Interviewer: The target is a siderophore-interacting protein from Herbiconiux: MTAEPESLRELRLALTLGDRIAVETVLDDAVVLVADRGRDSSPVRGRAAVGRALLAELGGLPGRVVLGAHDVNGETGIVARADGRVVAVLLAELRNDGVAAVWLVTSPAKLSRWW

The starting design is a 79-residue minibinder: MSKLEEIEKLIEEIANSGDDVKKEVRIYNKLKKLVEEFEKEIEKNKGKFSEEELNLFRTYKYAYKIIEKYLSPELKKQQ

Backbone model:
Amino acid sequence: MTAEPESLRELRLALTLGDRIAVETVLDDAVVLVADRGRDSSPVRGRAAVGRALLAELGGLPGRVVLGAHDVNGETGIVARADGRVVAVLLAELRNDGVAAVWLVTSPAKLSRWW
Amino acid sequence: MSKLEEIEKLIEEIANSGDDVKKEVRIYNKLKKLVEEFEKEIEKNKGKFSEEELNLFRTYKYAYKIIEKYLSPELKKQQ
């Protein structure tokens, strides 16, 4: 069994359900998101804004997305798959039993180098 | 522009670099220098920085470490 940190598992389940309140609850008040799309990217700050952005980014992915916990360069992360193909990778800094930072990669070029 | 703002801007530039790996490596090298410089400033002047500044730097260091891992095959090629 892969050891998945509790806060990361809670985030993954909240994102899977599309439960905005559950997502916000896992996020630190001062959370920062980098949504790395390869272009038109800006950091997003704050629990509410980051929660909306995460759900919007994952909701915009093609196909039916399934989230799983996986090893990503020696760290447990969340990998989003559609039809078996990786469409996003999410890494999180965990702090004080919450999520302090999120790096969400959806850029196809960067995903090909990671997987 | 403060050093934290410069660091954030470089992180944003990498997120906006498309599939231009040489540009990503160039930005990474600038980012590395600024992170190392700011870390030394913190060590030298520990009482100078607010908790908010220190927490934000920790977040940017996390991003920097992700970028480093992501680019590591290319960084080895650029010796």

Where do they meet?

Designer: The binder's first and third helices lie against target strands carrying V32, L91 and W103. The end of its first helix meets the target's G38–P43 loop, and its second reaches the target helix bearing K110, R113 and W114. All structures and binding outcomes here are computed, not measured.

Interviewer: The first step is the binder substitution T59Q. What happens?

Designer: T59, in the third helix, touches the target's V32 and hydrogen-bonds to R95. The variant comes out ahead in the prediction and becomes the best design so far. Glutamine still touches V32, but bonds to the target's R45 and A30 backbone, probably thanks to its longer reach.

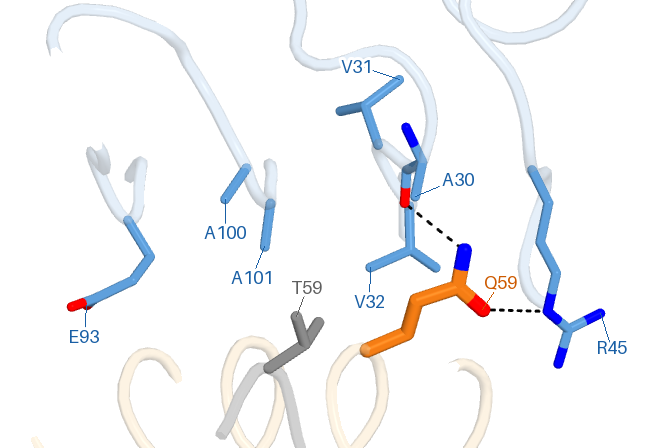
T59Q near the target's A30, V32 and R45, with the old side chain gray, the new one orange and target residues blue. Only one of the repeated predictions is pictured each time, with dashes for its possible hydrogen bonds; a bond that most other predictions lack is treated as absent in the text.

Interviewer: What about Q59Y with Y62I?

Designer: Q59 makes those bonds, while Y62, a turn along, lies against the target's E93, R95 and A100 and bonds to R95. The pair falls far behind in the prediction. Both replacements still pack, but neither forms hydrogen bonds, which may explain the loss.

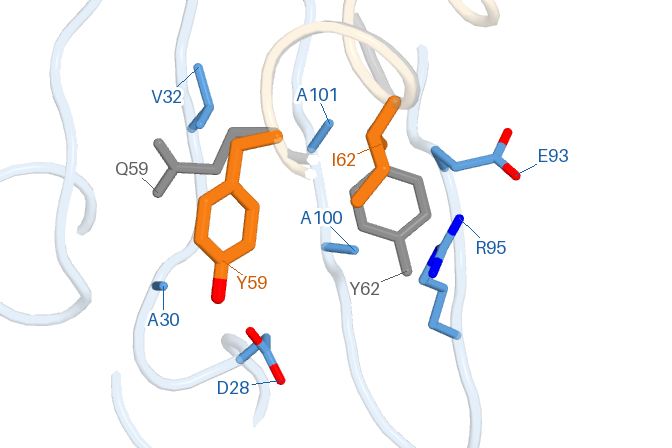
Q59Y and Y62I beside the target's A30, V32, E93 and R95.

Interviewer: And N55E with Y62F?

Designer: N55, also in the third helix, has no lasting contact, and Y62 sits as before. The prediction puts this pair ahead, so both carry forward. E55 forms a salt bridge with the target's R95, and F62 settles against L91, A92, E93, A101 and V102. Either could be responsible, but the tyrosine hydroxyl appears dispensable.

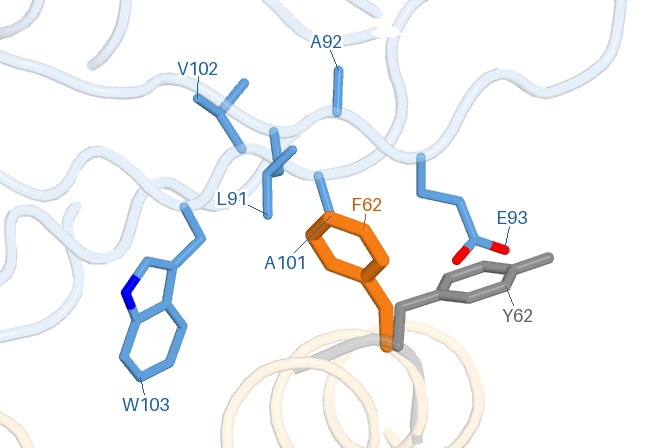
Y62F by the target's L91, E93 and V102, with the old binder laid onto the new pose.

Interviewer: How does I11T with E24R fare?

Designer: I11, in the first helix, rests on the target's W103. E24, in the second, forms salt bridges with K110 and R113. The variant lands far behind, and the prediction finds no reliable placement for it. Arginine would plausibly repel those positive residues, and threonine offers less nonpolar surface, but there are no contacts to check.

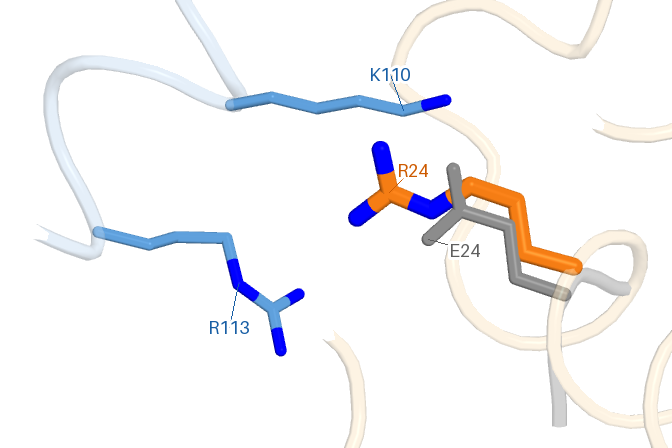
E24R with the target's K110 and R113.

Interviewer: The next step combines E24L, E55L and Q59H.

Designer: The glutamates pair with the target's K110, R113 and R95, and Q59 now bonds to the backbone of A30 and A100. This one comes out behind in the prediction. Both leucines only graze the target, while histidine keeps the A100 bond and trades A30 for E93. The lost salt bridges may matter, though the substitutions can't be separated.

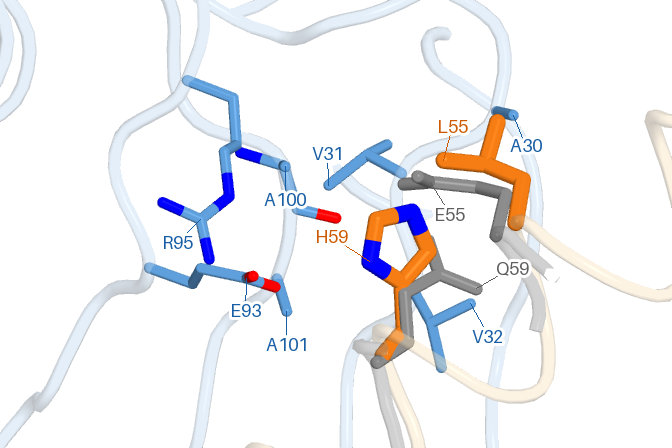
Q59H and E55L near the target's A30, E93, R95 and A100.

Interviewer: What about I11L, L56A and K69R?

Designer: I11 rests on the target's W103. In the third helix, L56 brushes R45, and K69 bonds to the N73 backbone and pairs with E75. The prediction places the trio far behind. Arginine keeps the salt bridge, but L11 hardly reaches W103 and A56 has no stable contact, so poorer packing is a possible cause.

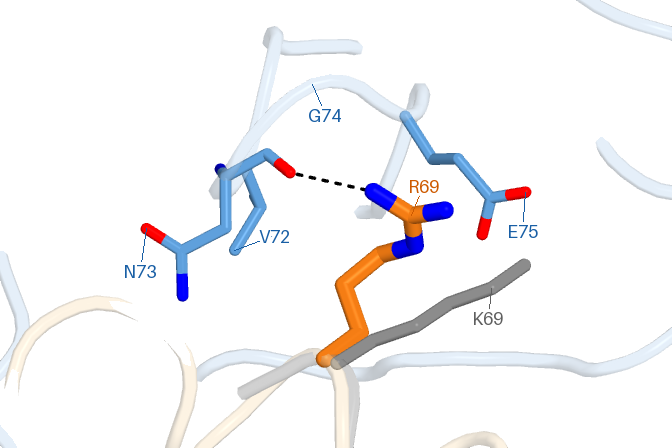
K69R by the target's N73 and E75, with the old binder laid onto the new pose.

Interviewer: And E8D with R58S?

Designer: E8, in the first helix, lies on the target's P43 and pairs with R45. R58, in the third, leans on R95 despite their like charges. Together the substitutions drop far behind in the prediction. The shorter aspartate keeps the salt bridge but loses P43, and serine scarcely meets R95. Either loss could contribute.

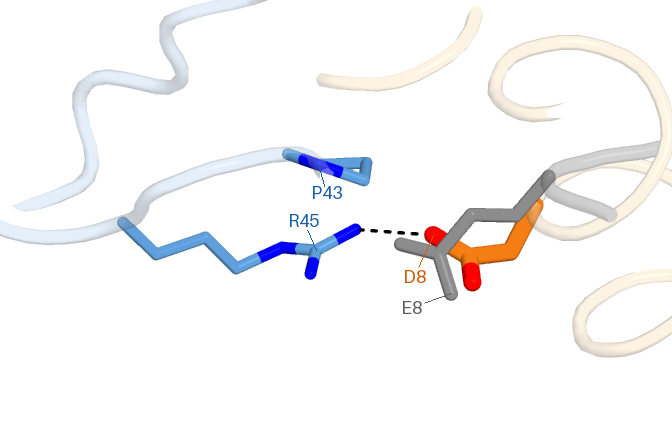
E8D beside the target's P43 and R45.

Interviewer: What does I11L do alongside K69G?

Designer: I11 contacts the target's W103, and K69 holds N73 and E75. The predicted result is far behind the best design so far. Leucine again only skims W103. Glycine gives up the salt bridge and hydrogen bond, and it tends to destabilize helices, so both are suspects.

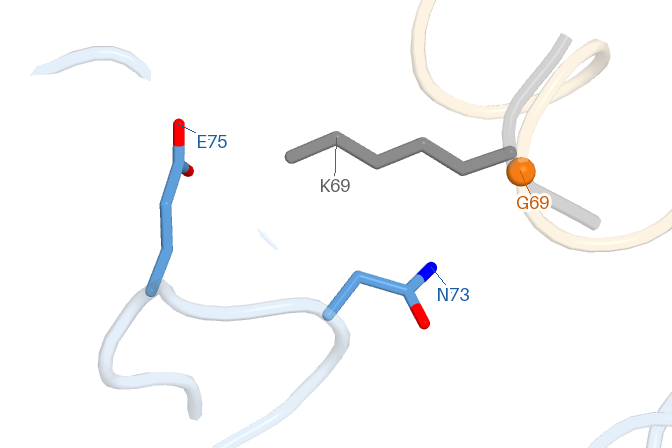
K69G with the target's N73 and E75.

Interviewer: Then S17H with R58E?

Designer: S17, in the loop after the first helix, just brushes the target's G38, and R58 leans on R95. This pair comes out far behind in the prediction. H17 gains a backbone hydrogen bond with K110, but the binder's G18 loses its bond to G38. E58 finds no steady partner, although its charge should suit R95. The contacts leave the size of the drop unexplained.

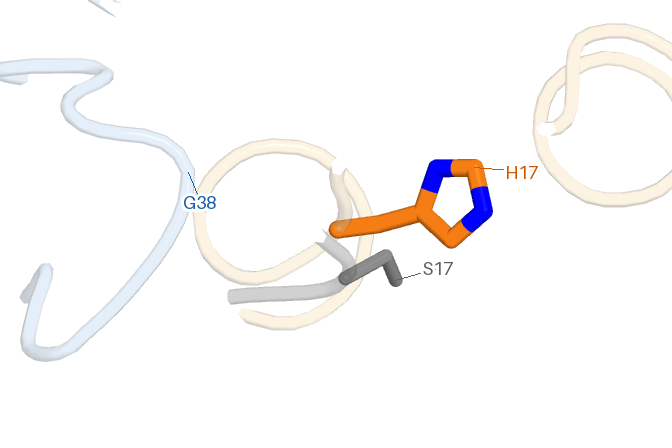
S17H near the target's G38.

Interviewer: What about E12T with S17T?

Designer: E12, in the first helix, touches the target's S42 and P43 and bonds to S42, while S17 brushes G38. The variant moves ahead in the prediction, and both threonines stay. T12 keeps only P43, and T17 makes a backbone bond with K110. Histidine made that bond too, so it is unlikely to be the whole explanation.

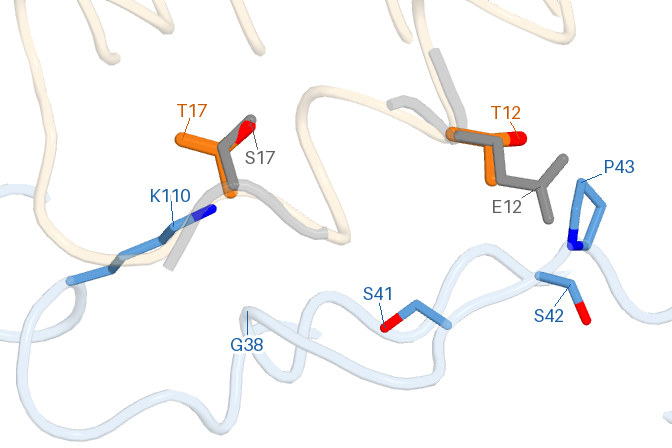
E12T and S17T among the target's G38, S42, P43 and K110.

Interviewer: The next step pairs I11L with A15N.

Designer: I11 sits on the target's W103. A15, near the first helix's end, nestles against D36 and makes backbone bonds with G38 and S41. The prediction leaves this pair behind. Asparagine adds contact with A35 but loses the S41 bond, and leucine slips off W103. Every I11L variant has trailed, which suggests isoleucine's shape fits better, although that substitution never appears alone.

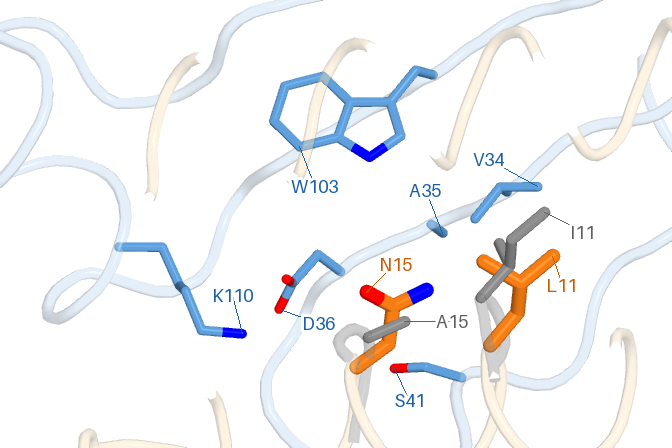
A15N and I11L near the target's D36, S41 and W103.

Interviewer: And I14Y, A15K and K69H together?

Designer: I14 makes a backbone bond with the target's K110, A15 sits against D36, and K69 holds N73 and E75. The combination finishes far behind in the prediction, with no dependable bound arrangement. Larger side chains at 14 and 15 might crowd the close backbone approach, but that is a guess.

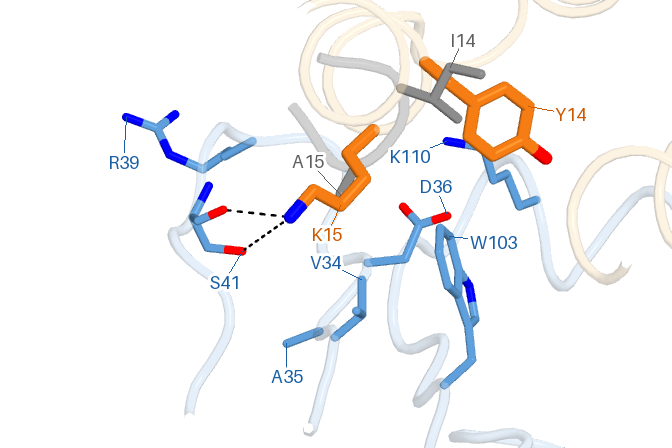
A15K and I14Y by the target's D36, S41, W103 and K110.

Interviewer: What about E24L, I66V and Y70F?

Designer: E24 pairs with the target's K110 and R113. In the third helix, I66 touches L91, W103 and W114, while Y70 touches R113 and W114 and bonds to R113. These come out ahead in the prediction, and all three are kept. V66 lets go of W114, which now meets the binder's L24 and D19. F70 lies against K110, W114 and W115, with a backbone bond to W114. Nonpolar packing around W114 seems to outweigh the lost salt bridges. E24L was in a losing set earlier, so its value may depend on its neighbours.

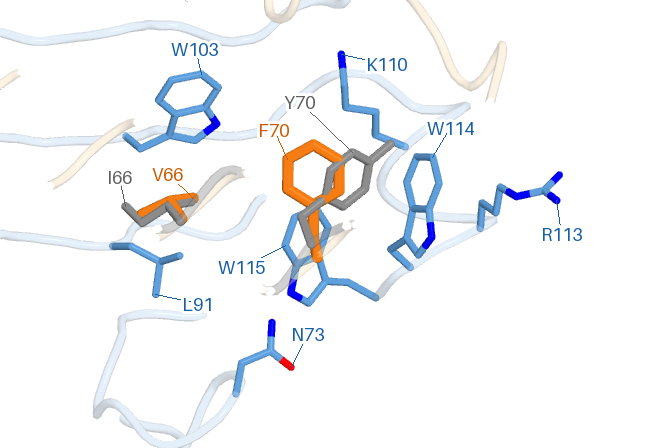
Y70F and I66V among the target's L91, W103, W114 and W115.

Interviewer: How about Q59Y with F70Y?

Designer: Q59 bonds to the target's A30 and A100 backbone, and F70 has the contacts just described. The prediction sends this pair far behind. Y59 touches V32 and V34 without those bonds, and Y70 retains only W114. Both Q59Y variants do badly, hinting that glutamine's amide matters, though the hydroxyl added at 70 may also hurt.

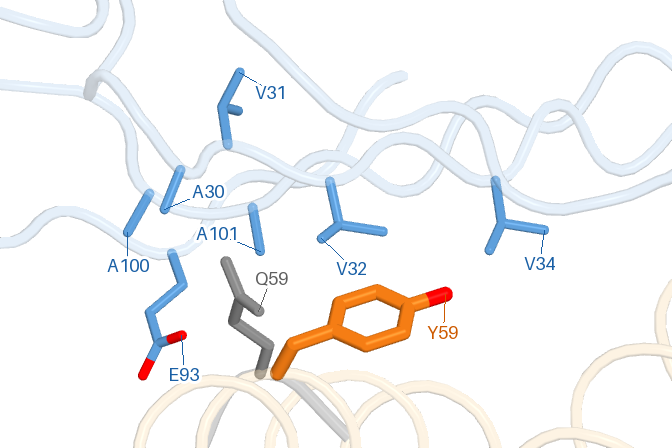
Q59Y near the target's A30, V32, V34 and A100.

Interviewer: What does N16L do by itself?

Designer: N16, at the first helix's end, touches the target's R39 and S41 and bonds to the D40 and S41 backbone. The variant is far behind in the prediction. Leucine still lies against the loop, but its side chain cannot hydrogen-bond, and the binder's A15 also loses its S41 bond. Asparagine probably anchors this loop.

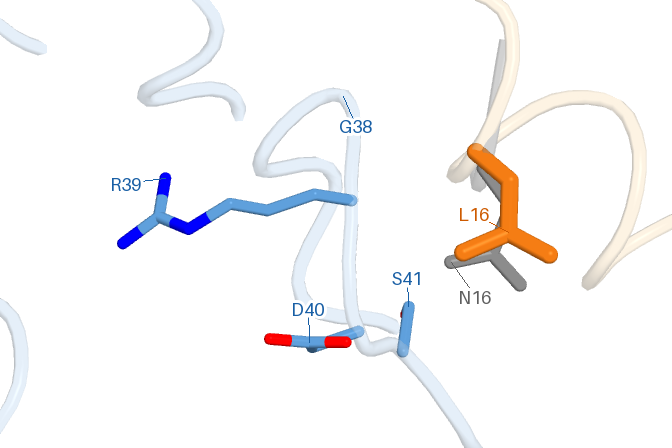
N16L against the target's R39, D40 and S41.

Interviewer: And T17Y?

Designer: T17 makes a backbone bond with the target's K110. Tyrosine comes out behind in the prediction. That bond survives, but the binder's I14 loses W103, and D19 loses R113 and W114. The bulky ring may shift the binder's loop.

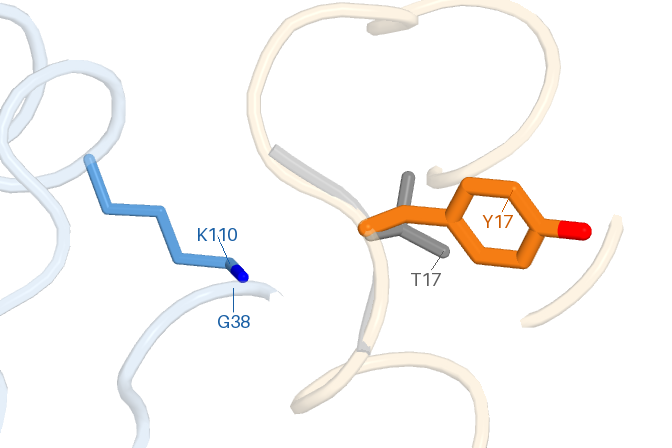
T17Y with the target's G38 and K110.

Interviewer: What about R58S alone?

Designer: R58 still leans on the target's R95. The prediction comes out about level, so arginine stays. Serine only grazes E93, suggesting that the R95 contact adds little. That makes E8D the likelier cause of the earlier drop, although the surrounding design has since changed.

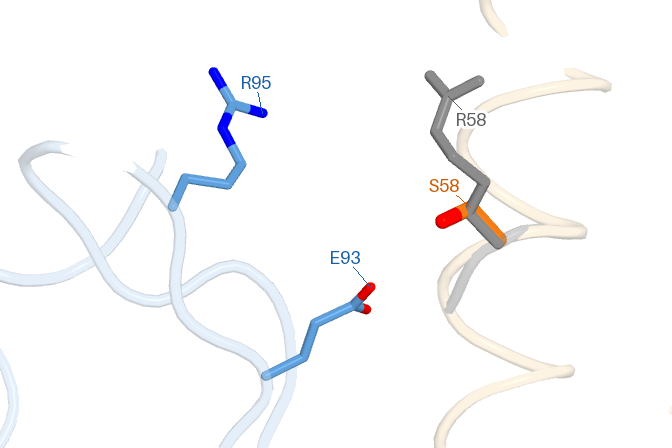
R58S beside the target's E93 and R95.

Interviewer: Which design is best overall?

Designer: The one carrying E12T, S17T, E24L, N55E, T59Q, Y62F, I66V and Y70F. It comes out far ahead of the start in the prediction, with a confidently modelled interface: MSKLEEIEKLITEIANTGDDVKKLVRIYNKLKKLVEEFEKEIEKNKGKFSEEELELFRQYKFAYKVIEKFLSPELKKQQ

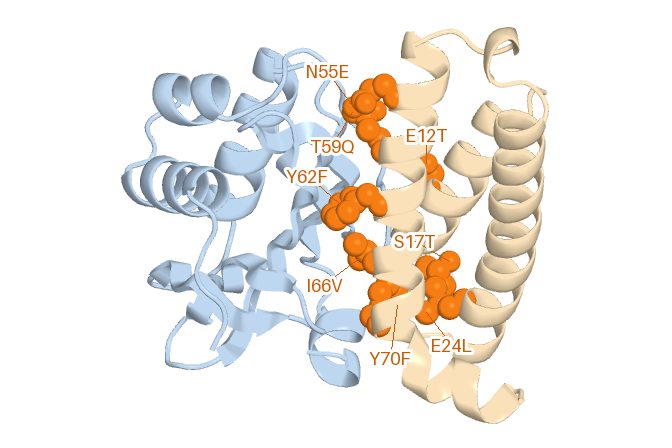
The final complex, with the target pale blue, the binder pale orange and side chains that differ from the start as orange spheres.

Interviewer: So what does this target want from a binder?

Designer: The predictions favor nonpolar packing flanked by well-placed polar groups. The binder's I11, A63, V66 and I67 cover the target's W103, F62 lies along the strands at L91 and V102, and L24 and F70 meet W114. Asparagine at 16 and glutamine at 59 bond to the target's backbone, and each has support from a single substitution. Glutamates at 8 and 55 pair with the target's R45 and R95, while position 58 tolerates serine.

The predictions disfavor leucine at 16 and tyrosine at 17. With less certainty, because the substitutions came in groups, they also argue against replacing I11 or K69, shortening E8, enlarging A15, or placing arginine at 24 or tyrosine at 59.